# Mutational analysis of an antibody Fv designed against a TfoX/Sxy family protein

The target was a TfoX/Sxy family protein from Gammaproteobacteria, and the sequence used may represent a single domain.

Target sequence: MKLRDMKGLGPKTEQQLMAIGIQSPEDLKRIGAVPVFLQLQRTRGTAVSLNFLYALVGAIENKSWQEIAKTEKSRLIQELEGYKEFANHNQDGDSHFTW

Starting Fv: VH: QVQLVQSGAEVKKPGASVKVSCKASGYDFTSRSITWVRQAPGQGLEWMGWITSEYDFTNYAQRLQGRVTMTTDTSTSTAYMELRSLRSDDTAVYYCARKRFYFGGGFTVGLDPWGQGTLVTVSS VL: DIQMTQSPSSLSASVGDRVTITCRASQSSKYGLNWYQQKPGKAPKLLISATSILQSGVPSRFSGSGSGTDFTLTISSLQPDDFATYYCQQSSDITWTFGQGTKLEIK

The predicted pose of the binder on its target:
Amino acid sequence: MKLRDMKGLGPKTEQQLMAIGIQSPEDLKRIGAVPVFLQLQRTRGTAVSLNFLYALVGAIENKSWQEIAKTEKSRLIQELEGYKEFANHNQDGDSHFTW
Amino acid sequence: QVQLVQSGAEVKKPGASVKVSCKASGYDFTSRSITWVRQAPGQGLEWMGWITSEYDFTNYAQRLQGRVTMTTDTSTSTAYMELRSLRSDDTAVYYCARKRFYFGGGFTVGLDPWGQGTLVTVSS
Amino acid sequence: DIQMTQSPSSLSASVGDRVTITCRASQSSKYGLNWYQQKPGKAPKLLISATSILQSGVPSRFSGSGSGTDFTLTISSLQPDDFATYYCQQSSDITWTFGQGTKLEIK
């Protein structure tokens, strides 16, 4: 099963994920949507929206991004805050996550 | 050093609105949420909600939905909490606080630091 | 919403006493449980995060323990500065809930 075959993902998203070292659905599930989203945001800047985070979560959970946005937004924003604080604490000079 | 400094005490009549400010310093204001908590005289702490400007997101306590509005002004690093249609039971000290995260097997979330508090008195 | 019930609501104790305050949550949270101290006219102060992690500057006489839905704050030997109100707090994915507080008074 390829990344592009996951619910809500396609060939363009697969290419973006592979560019940062996410090679398979198993990699995405092991690392988690929030760290992957933050790495994509780091490399592509502000063009990466929360809808993309919801799509990554939806792909992992086999749910639409709309369902994730409706039911999990508050949790995901709190996790984003937490991961950013963790990165600032431990890896100030590091511009990317290592997988 | 992270500091949160709040606006001064206010006296209001029932039916009015109040807007409390919370000026932050010592960190990147745009990347972190501000949480609001109130405490009526002689009572416990009541969570009101939180706001972050980075994702244009607010999360309000259900009991306050429709009466509360939280906003930010990133140019001044200031968060605001407005409570409308005031009643006498809205008399309280209103606090802003910042989330703080701790790591060890998972996230742990607490509130540190807190602002000094703003007394809002609603009297007829 | 998670509900938090503290016991006791108030407590009288003497300097040097060992004091235990308990907190029961209606459901558990992956974020653990926090304890705050509040003195009259002051903002709350975070004492313990993640059930048992003492915050910087908090004396070692304070400790926290617990799991699931049952949690305990212990002060091993009370000092005059410890007479205050204590709150537990648990967050969920959506909401944050405080216990009703435990007032610790000098006997």

The site was helical, comprising L50 and most of the stretch from K73 to F86. Binder residues carry the prefix H: (heavy chain) or L: (light chain), target residues carry none, and numbering is sequential along each chain. All structures and effects on binding described here were computed, not measured.

Initially, CDR-H2 lay against L50, K73, S74, I77, L80 and K84, CDR-H1 met E81 and E85, and CDR-H3 extended from Q78 to F86. The light chain reached S74, R75 and E79. Each round mutated the baseline, meaning the best design so far, and was compared with it.

## Round 1: L:K30L

In CDR-L1, L:K30 formed a salt bridge with E79 but also lay near the like-charged R75. Replacing it with leucine left predicted affinity essentially unchanged, and the baseline was kept. The leucine made no persistent contact, and H:F107 lost its packing on E79. The lysine's attraction and repulsion may have roughly cancelled.

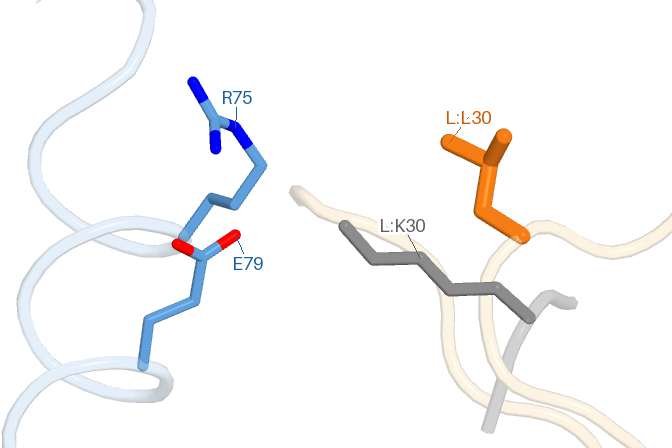
L:K30L is shown with R75 and E79, the old side chain in gray, the new in orange and target residues in blue. In every panel, a dashed line is a polar contact in that particular model; the discussion ignores those that don't recur across predictions.

## Round 2: H:S31L and H:F103L

Leucine replaced both H:S31 in CDR-H1, which only grazed E81, and H:F103 in CDR-H3, which rested on G82, E85 and F86. The variant was predicted to bind worse and was discarded. It could not be placed reliably on the target, so neither mutation could be singled out as the cause.

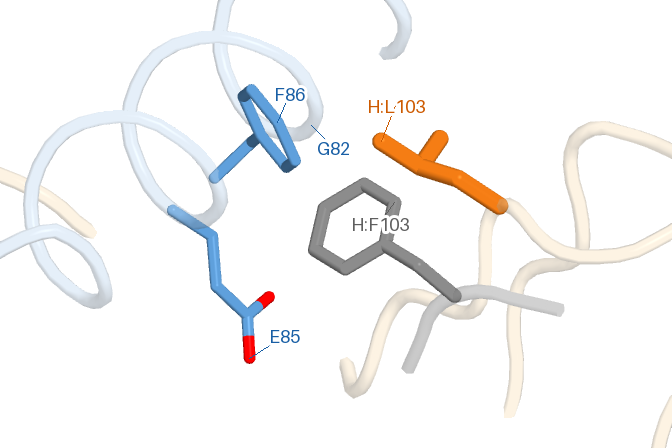
H:F103L is shown with G82, E85 and F86.

## Round 3: H:K99Q

H:K99 in CDR-H3 hydrogen-bonded to Q78 and formed a salt bridge with E81. With glutamine in its place, predicted affinity fell, and lysine was retained. The model settled on no dependable binding mode, leaving no contacts to explain why this polar side chain was unsuitable.

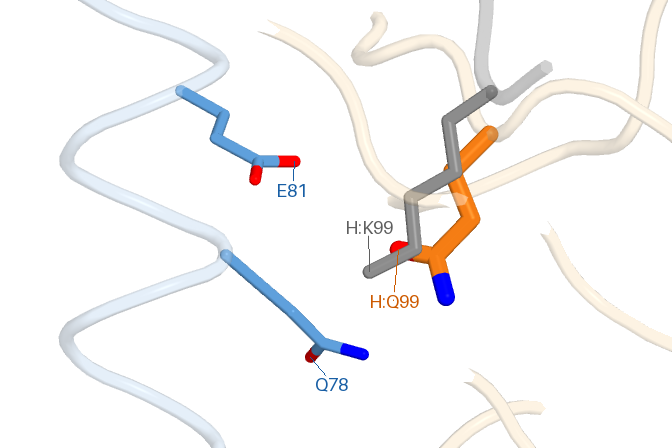
H:K99Q is shown with Q78 and E81.

## Round 4: H:F57H and H:F101Y

Two phenylalanines were exchanged for polar aromatics: H:F57 in CDR-H2, which lay against K73, S74 and I77, and H:F101 in CDR-H3, which covered Q78, E81, G82 and E85. The pair came out ahead in the prediction and became the baseline.

Both new rings preserved the packing. H:H57 added a hydrogen bond to S74, while H:N59 lost its own. H:Y101 hydrogen-bonded to E81 and, through backbone, to E85. Nearby, H:T52 gained a bond to E81 and H:K99 packed on Q78. Rings able to hydrogen-bond probably suited this polar surface, although their individual contributions were not separated.

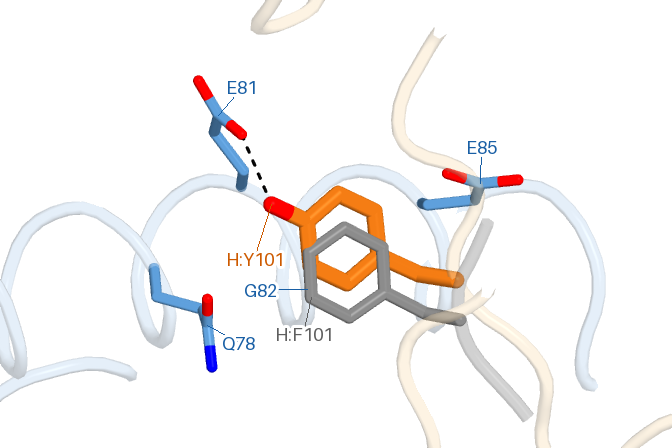
H:F101Y is shown with Q78, E81, G82 and E85.

## Round 5: H:F103M

H:F103, now packing against F86, was changed to methionine. The prediction showed no appreciable difference, and phenylalanine stayed. Methionine also packed against F86, suggesting that a flexible hydrophobic chain could stand in for the ring.

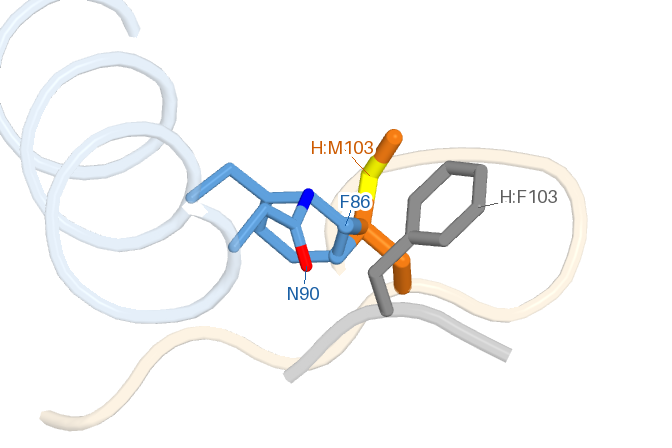
H:F103M is shown with F86 and N90.

## Round 6: H:N59G and H:F103Y

Glycine replaced H:N59, which leaned on S74 from CDR-H2, and tyrosine replaced H:F103 beside F86. The modelled interface deteriorated, so neither was kept. H:Y103 still met F86, but H:G59 had no lasting contact and the H:K99 salt bridge to E81 disappeared. Removing the asparagine may have loosened the fit at S74, though the added hydroxyl could also have contributed.

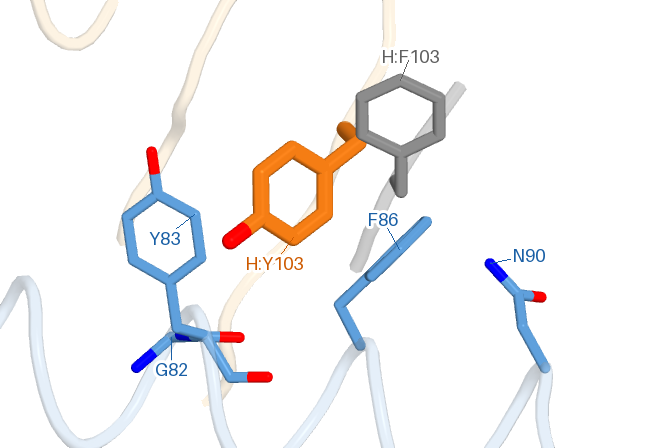
H:F103Y is shown with G82, Y83, F86 and N90.

## Round 7: H:R32F and H:Y101L

H:R32 in CDR-H1 formed a salt bridge with E85, while H:Y101 packed along Q78, E81, G82 and E85 and hydrogen-bonded to both glutamates. They became phenylalanine and leucine, respectively. Predicted affinity fell sharply, and the baseline stood. No reliable complex emerged, plausibly because nonpolar side chains could not supply the charge and hydrogen-bond donors that the glutamates had received.

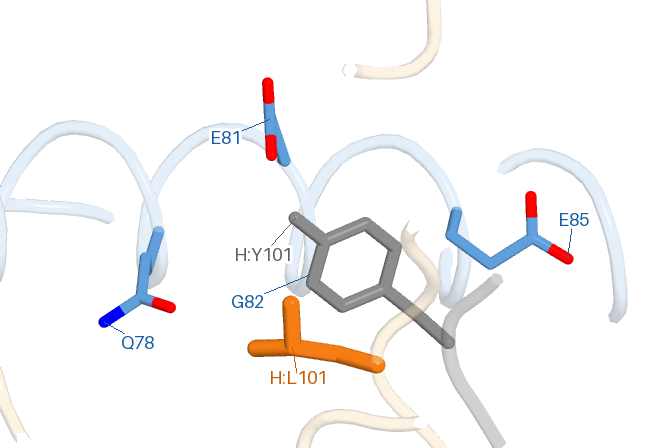
H:Y101L is shown with Q78, E81, G82 and E85.

## Round 8: H:K99H

Histidine was tried in place of H:K99, which packed on and hydrogen-bonded to Q78 while pairing with E81. This variant was predicted to bind better and was adopted.

H:H99 kept the bond to Q78 but gave up the packing and the salt bridge, and H:Y101 stopped packing on E85. However, H:S33 gained a hydrogen bond to Q78, H:W50 packed against it, and H:F103 reached Y83. The compact ring may have let its neighbours close around Q78. Since glutamine had come out behind in the prediction, shape probably mattered more than simply removing the charge.

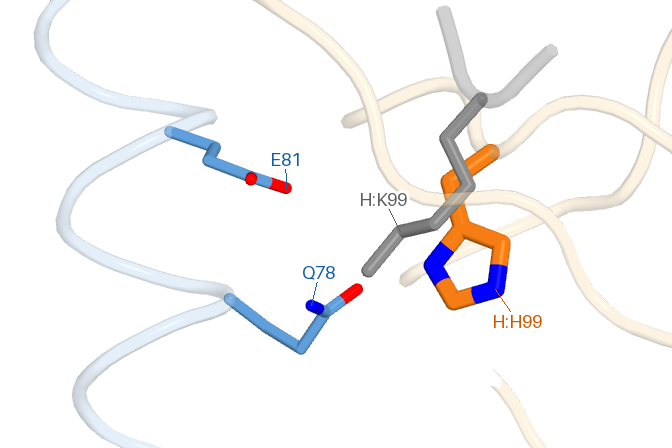
H:K99H is shown with Q78 and E81.

## Round 9: H:F107Y and H:V109I

Two CDR-H3 residues were enlarged: H:F107, which lay on Q78 and E79, and H:V109, which only brushed Q78. The design came out behind in the prediction and was set aside.

H:Y107 moved onto G82 and Y83, hydrogen-bonding to the Y83 backbone, and H:I109 packed on Q78. H:Y101 regained E85 and L:I94 met S74, but H:F103 lost G82 and Y83, and L:Y31 lost its packing on R75. The tyrosine may have displaced H:F103, trading existing contacts for less useful ones.

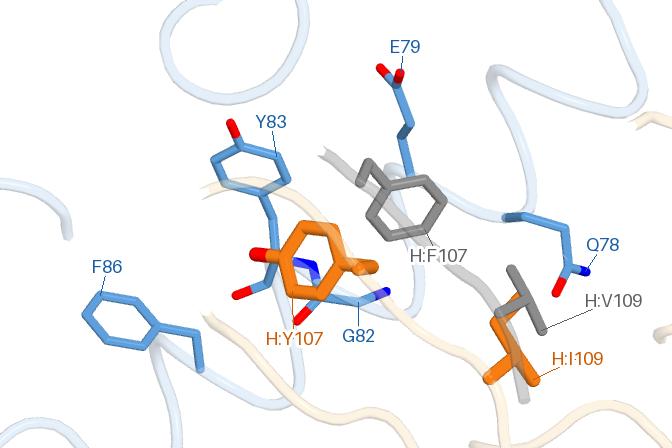
H:F107Y and H:V109I are shown with Q78, E79, G82, Y83 and F86.

## Round 10: H:S33Y

H:S33 in CDR-H1 hydrogen-bonded to Q78 and E81, with a further backbone bond to E81. Substituting tyrosine lowered predicted affinity, so serine remained. The Fv adopted a different pose in which H:Y33 merely skimmed E79. The ring was probably too large for the space where serine had reached both partners.

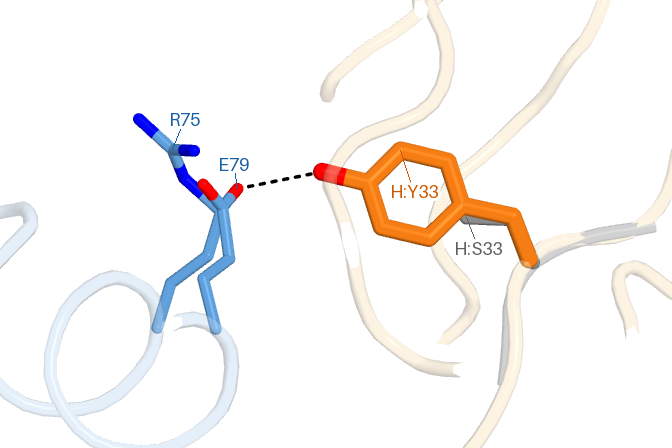
H:S33Y is shown with R75 and E79, the old binder superimposed on the new pose.

## Round 11: H:W50L and H:Y101F

H:W50 in CDR-H2, spanning S74, I77 and Q78, became leucine. H:Y101, which packed on Q78, E81 and G82 and hydrogen-bonded to E81, reverted to phenylalanine. The modelled interface deteriorated severely, and both mutations were dropped.

H:L50 made no sustained contact, and H:F101 kept the packing without the hydrogen bond. The bonds from H:S33 and H:H99 to Q78, and from H:T52 to E81, also vanished. The tryptophan and the tyrosine hydroxyl may together have supported this polar network.

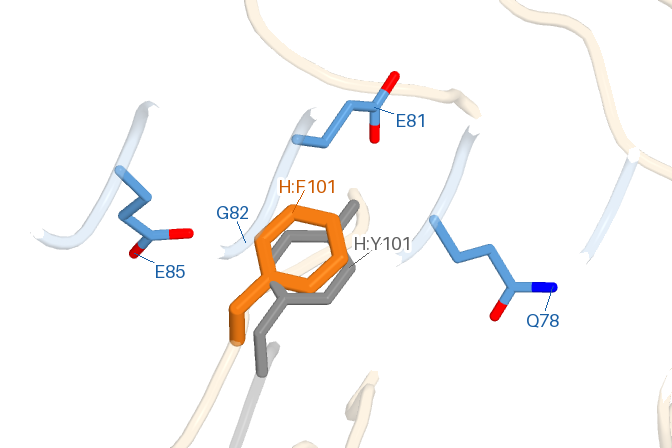
H:Y101F is shown with Q78, E81, G82 and E85.

## Round 12: H:Y101N and L:Y31N

Asparagine replaced H:Y101, over Q78, E81 and G82, and L:Y31 of CDR-L1, which packed on and hydrogen-bonded to R75. The resulting Fv was predicted to bind worse and was not pursued.

H:N101 kept G82 and bonded to E85 instead of E81, while L:N31 lost its hold on R75. H:R32 packed on E85, and H:F107 left Q78 for Y83 and F86 as H:F103 lost G82 and Y83. Asparagine apparently offered polarity without the reach or surface of tyrosine.

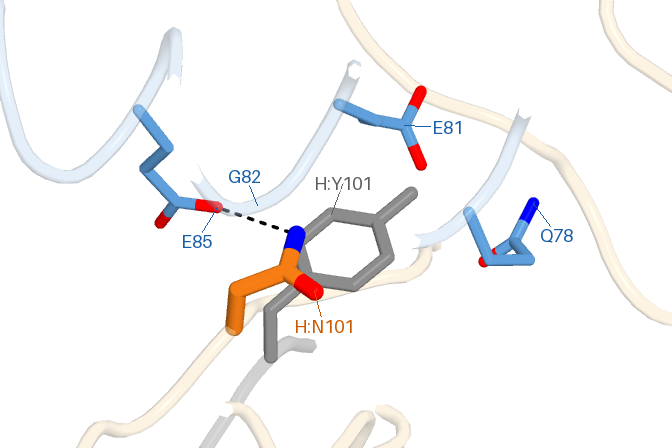
H:Y101N is shown with Q78, E81, G82 and E85.

## Round 13: H:T52S

H:T52 in CDR-H2 packed on I77 and hydrogen-bonded to E81. When it was trimmed to serine, predicted affinity rose, establishing a new baseline. H:S52 kept the hydrogen bond but not the I77 contact, and H:Y55 gained packing on E81. Removing the methyl group may have allowed a closer fit around the glutamate.

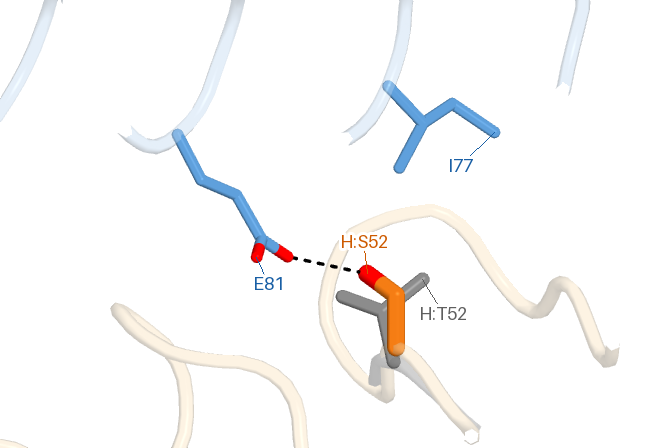
H:T52S is shown with I77 and E81.

## Round 14: H:R32Y and H:S52D

Tyrosine replaced H:R32, which packed on E85 and formed a salt bridge with it, and aspartate replaced H:S52, a hydrogen-bond partner of E81. The variant came out far behind in the prediction and was rejected.

H:Y32 retained only the packing. H:D52 touched I77 but placed a negative charge beside E81, from which H:Y55 withdrew, while H:Y101 gained packing on E85. Repulsion and the lost salt bridge probably compounded each other.

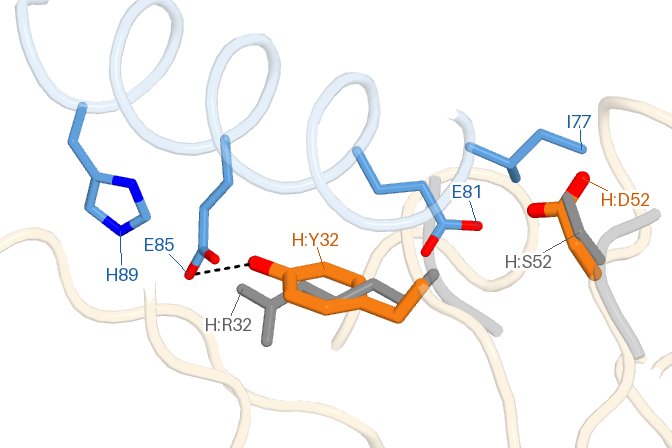
H:R32Y and H:S52D are shown with I77, E81, E85 and H89.

## Round 15: H:T58A

H:T58 in CDR-H2, which had no regular contact with the target, was changed to alanine. Predicted affinity held level, and the baseline was unchanged. The pose shifted, but alanine likewise stayed clear of the target, consistent with a peripheral position.

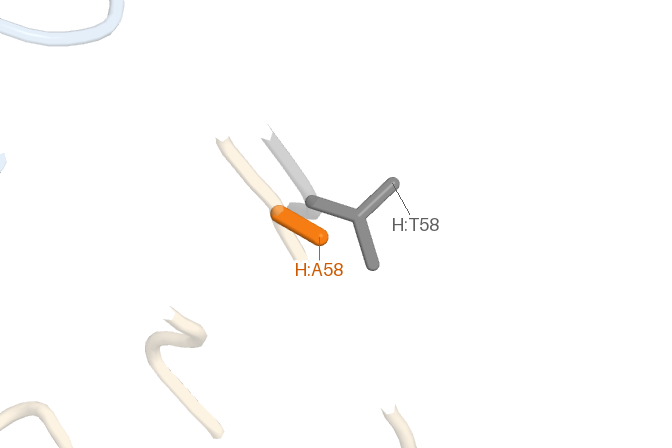
H:T58A is shown, with no target residue close enough to be drawn.

## The resulting design

The best design came from round 13 and carried H:T52S, H:F57H, H:K99H and H:F101Y. It was predicted to bind far better than the starting Fv, with a confidently modelled interface.

Final Fv: VH: QVQLVQSGAEVKKPGASVKVSCKASGYDFTSRSITWVRQAPGQGLEWMGWISSEYDHTNYAQRLQGRVTMTTDTSTSTAYMELRSLRSDDTAVYYCARHRYYFGGGFTVGLDPWGQGTLVTVSS VL: DIQMTQSPSSLSASVGDRVTITCRASQSSKYGLNWYQQKPGKAPKLLISATSILQSGVPSRFSGSGSGTDFTLTISSLQPDDFATYYCQQSSDITWTFGQGTKLEIK

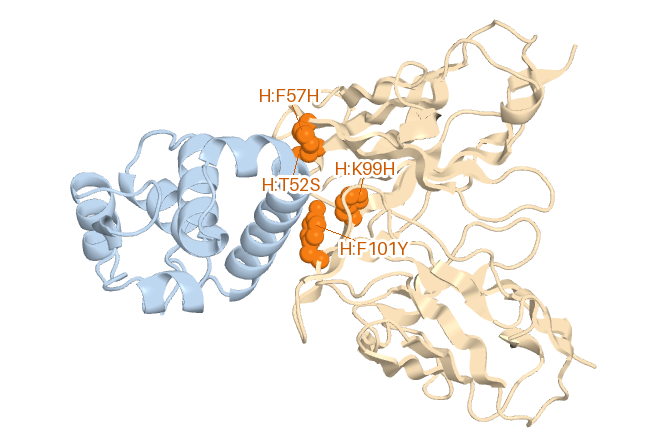
The final complex is shown with the target in pale blue, the binder in pale orange and side chains differing from the start as orange spheres.

## What the predictions favor

The predictions favored a close hydrogen-bonding network around Q78 and E81, supplied by small hydroxyl side chains at H:33 and H:52, histidine at H:99 and tyrosine at H:101. Aromatic packing surrounded it: H:W50 and H:H57 near S74 and I77, H:F107 on Q78 and E79, L:Y31 on R75, and H:Y55 on L50, I77 and L80. H:F103 covered G82, Y83 and F86, although methionine was tolerated on an earlier baseline. Salt bridges from H:R32 to E85 and from H:E54 to K84 completed the interface, the latter untested by mutation. L:K30 and H:T58 appeared dispensable.

Single mutations argued against bulk at H:33 and glutamine at H:99. Paired mutations, whose effects were not separated, argued against an acid beside E81, removing the positive charge facing E85, shrinking H:W50, H:N59 or L:Y31, enlarging H:F107 and H:V109, and giving up either the ring or the hydroxyl of H:Y101.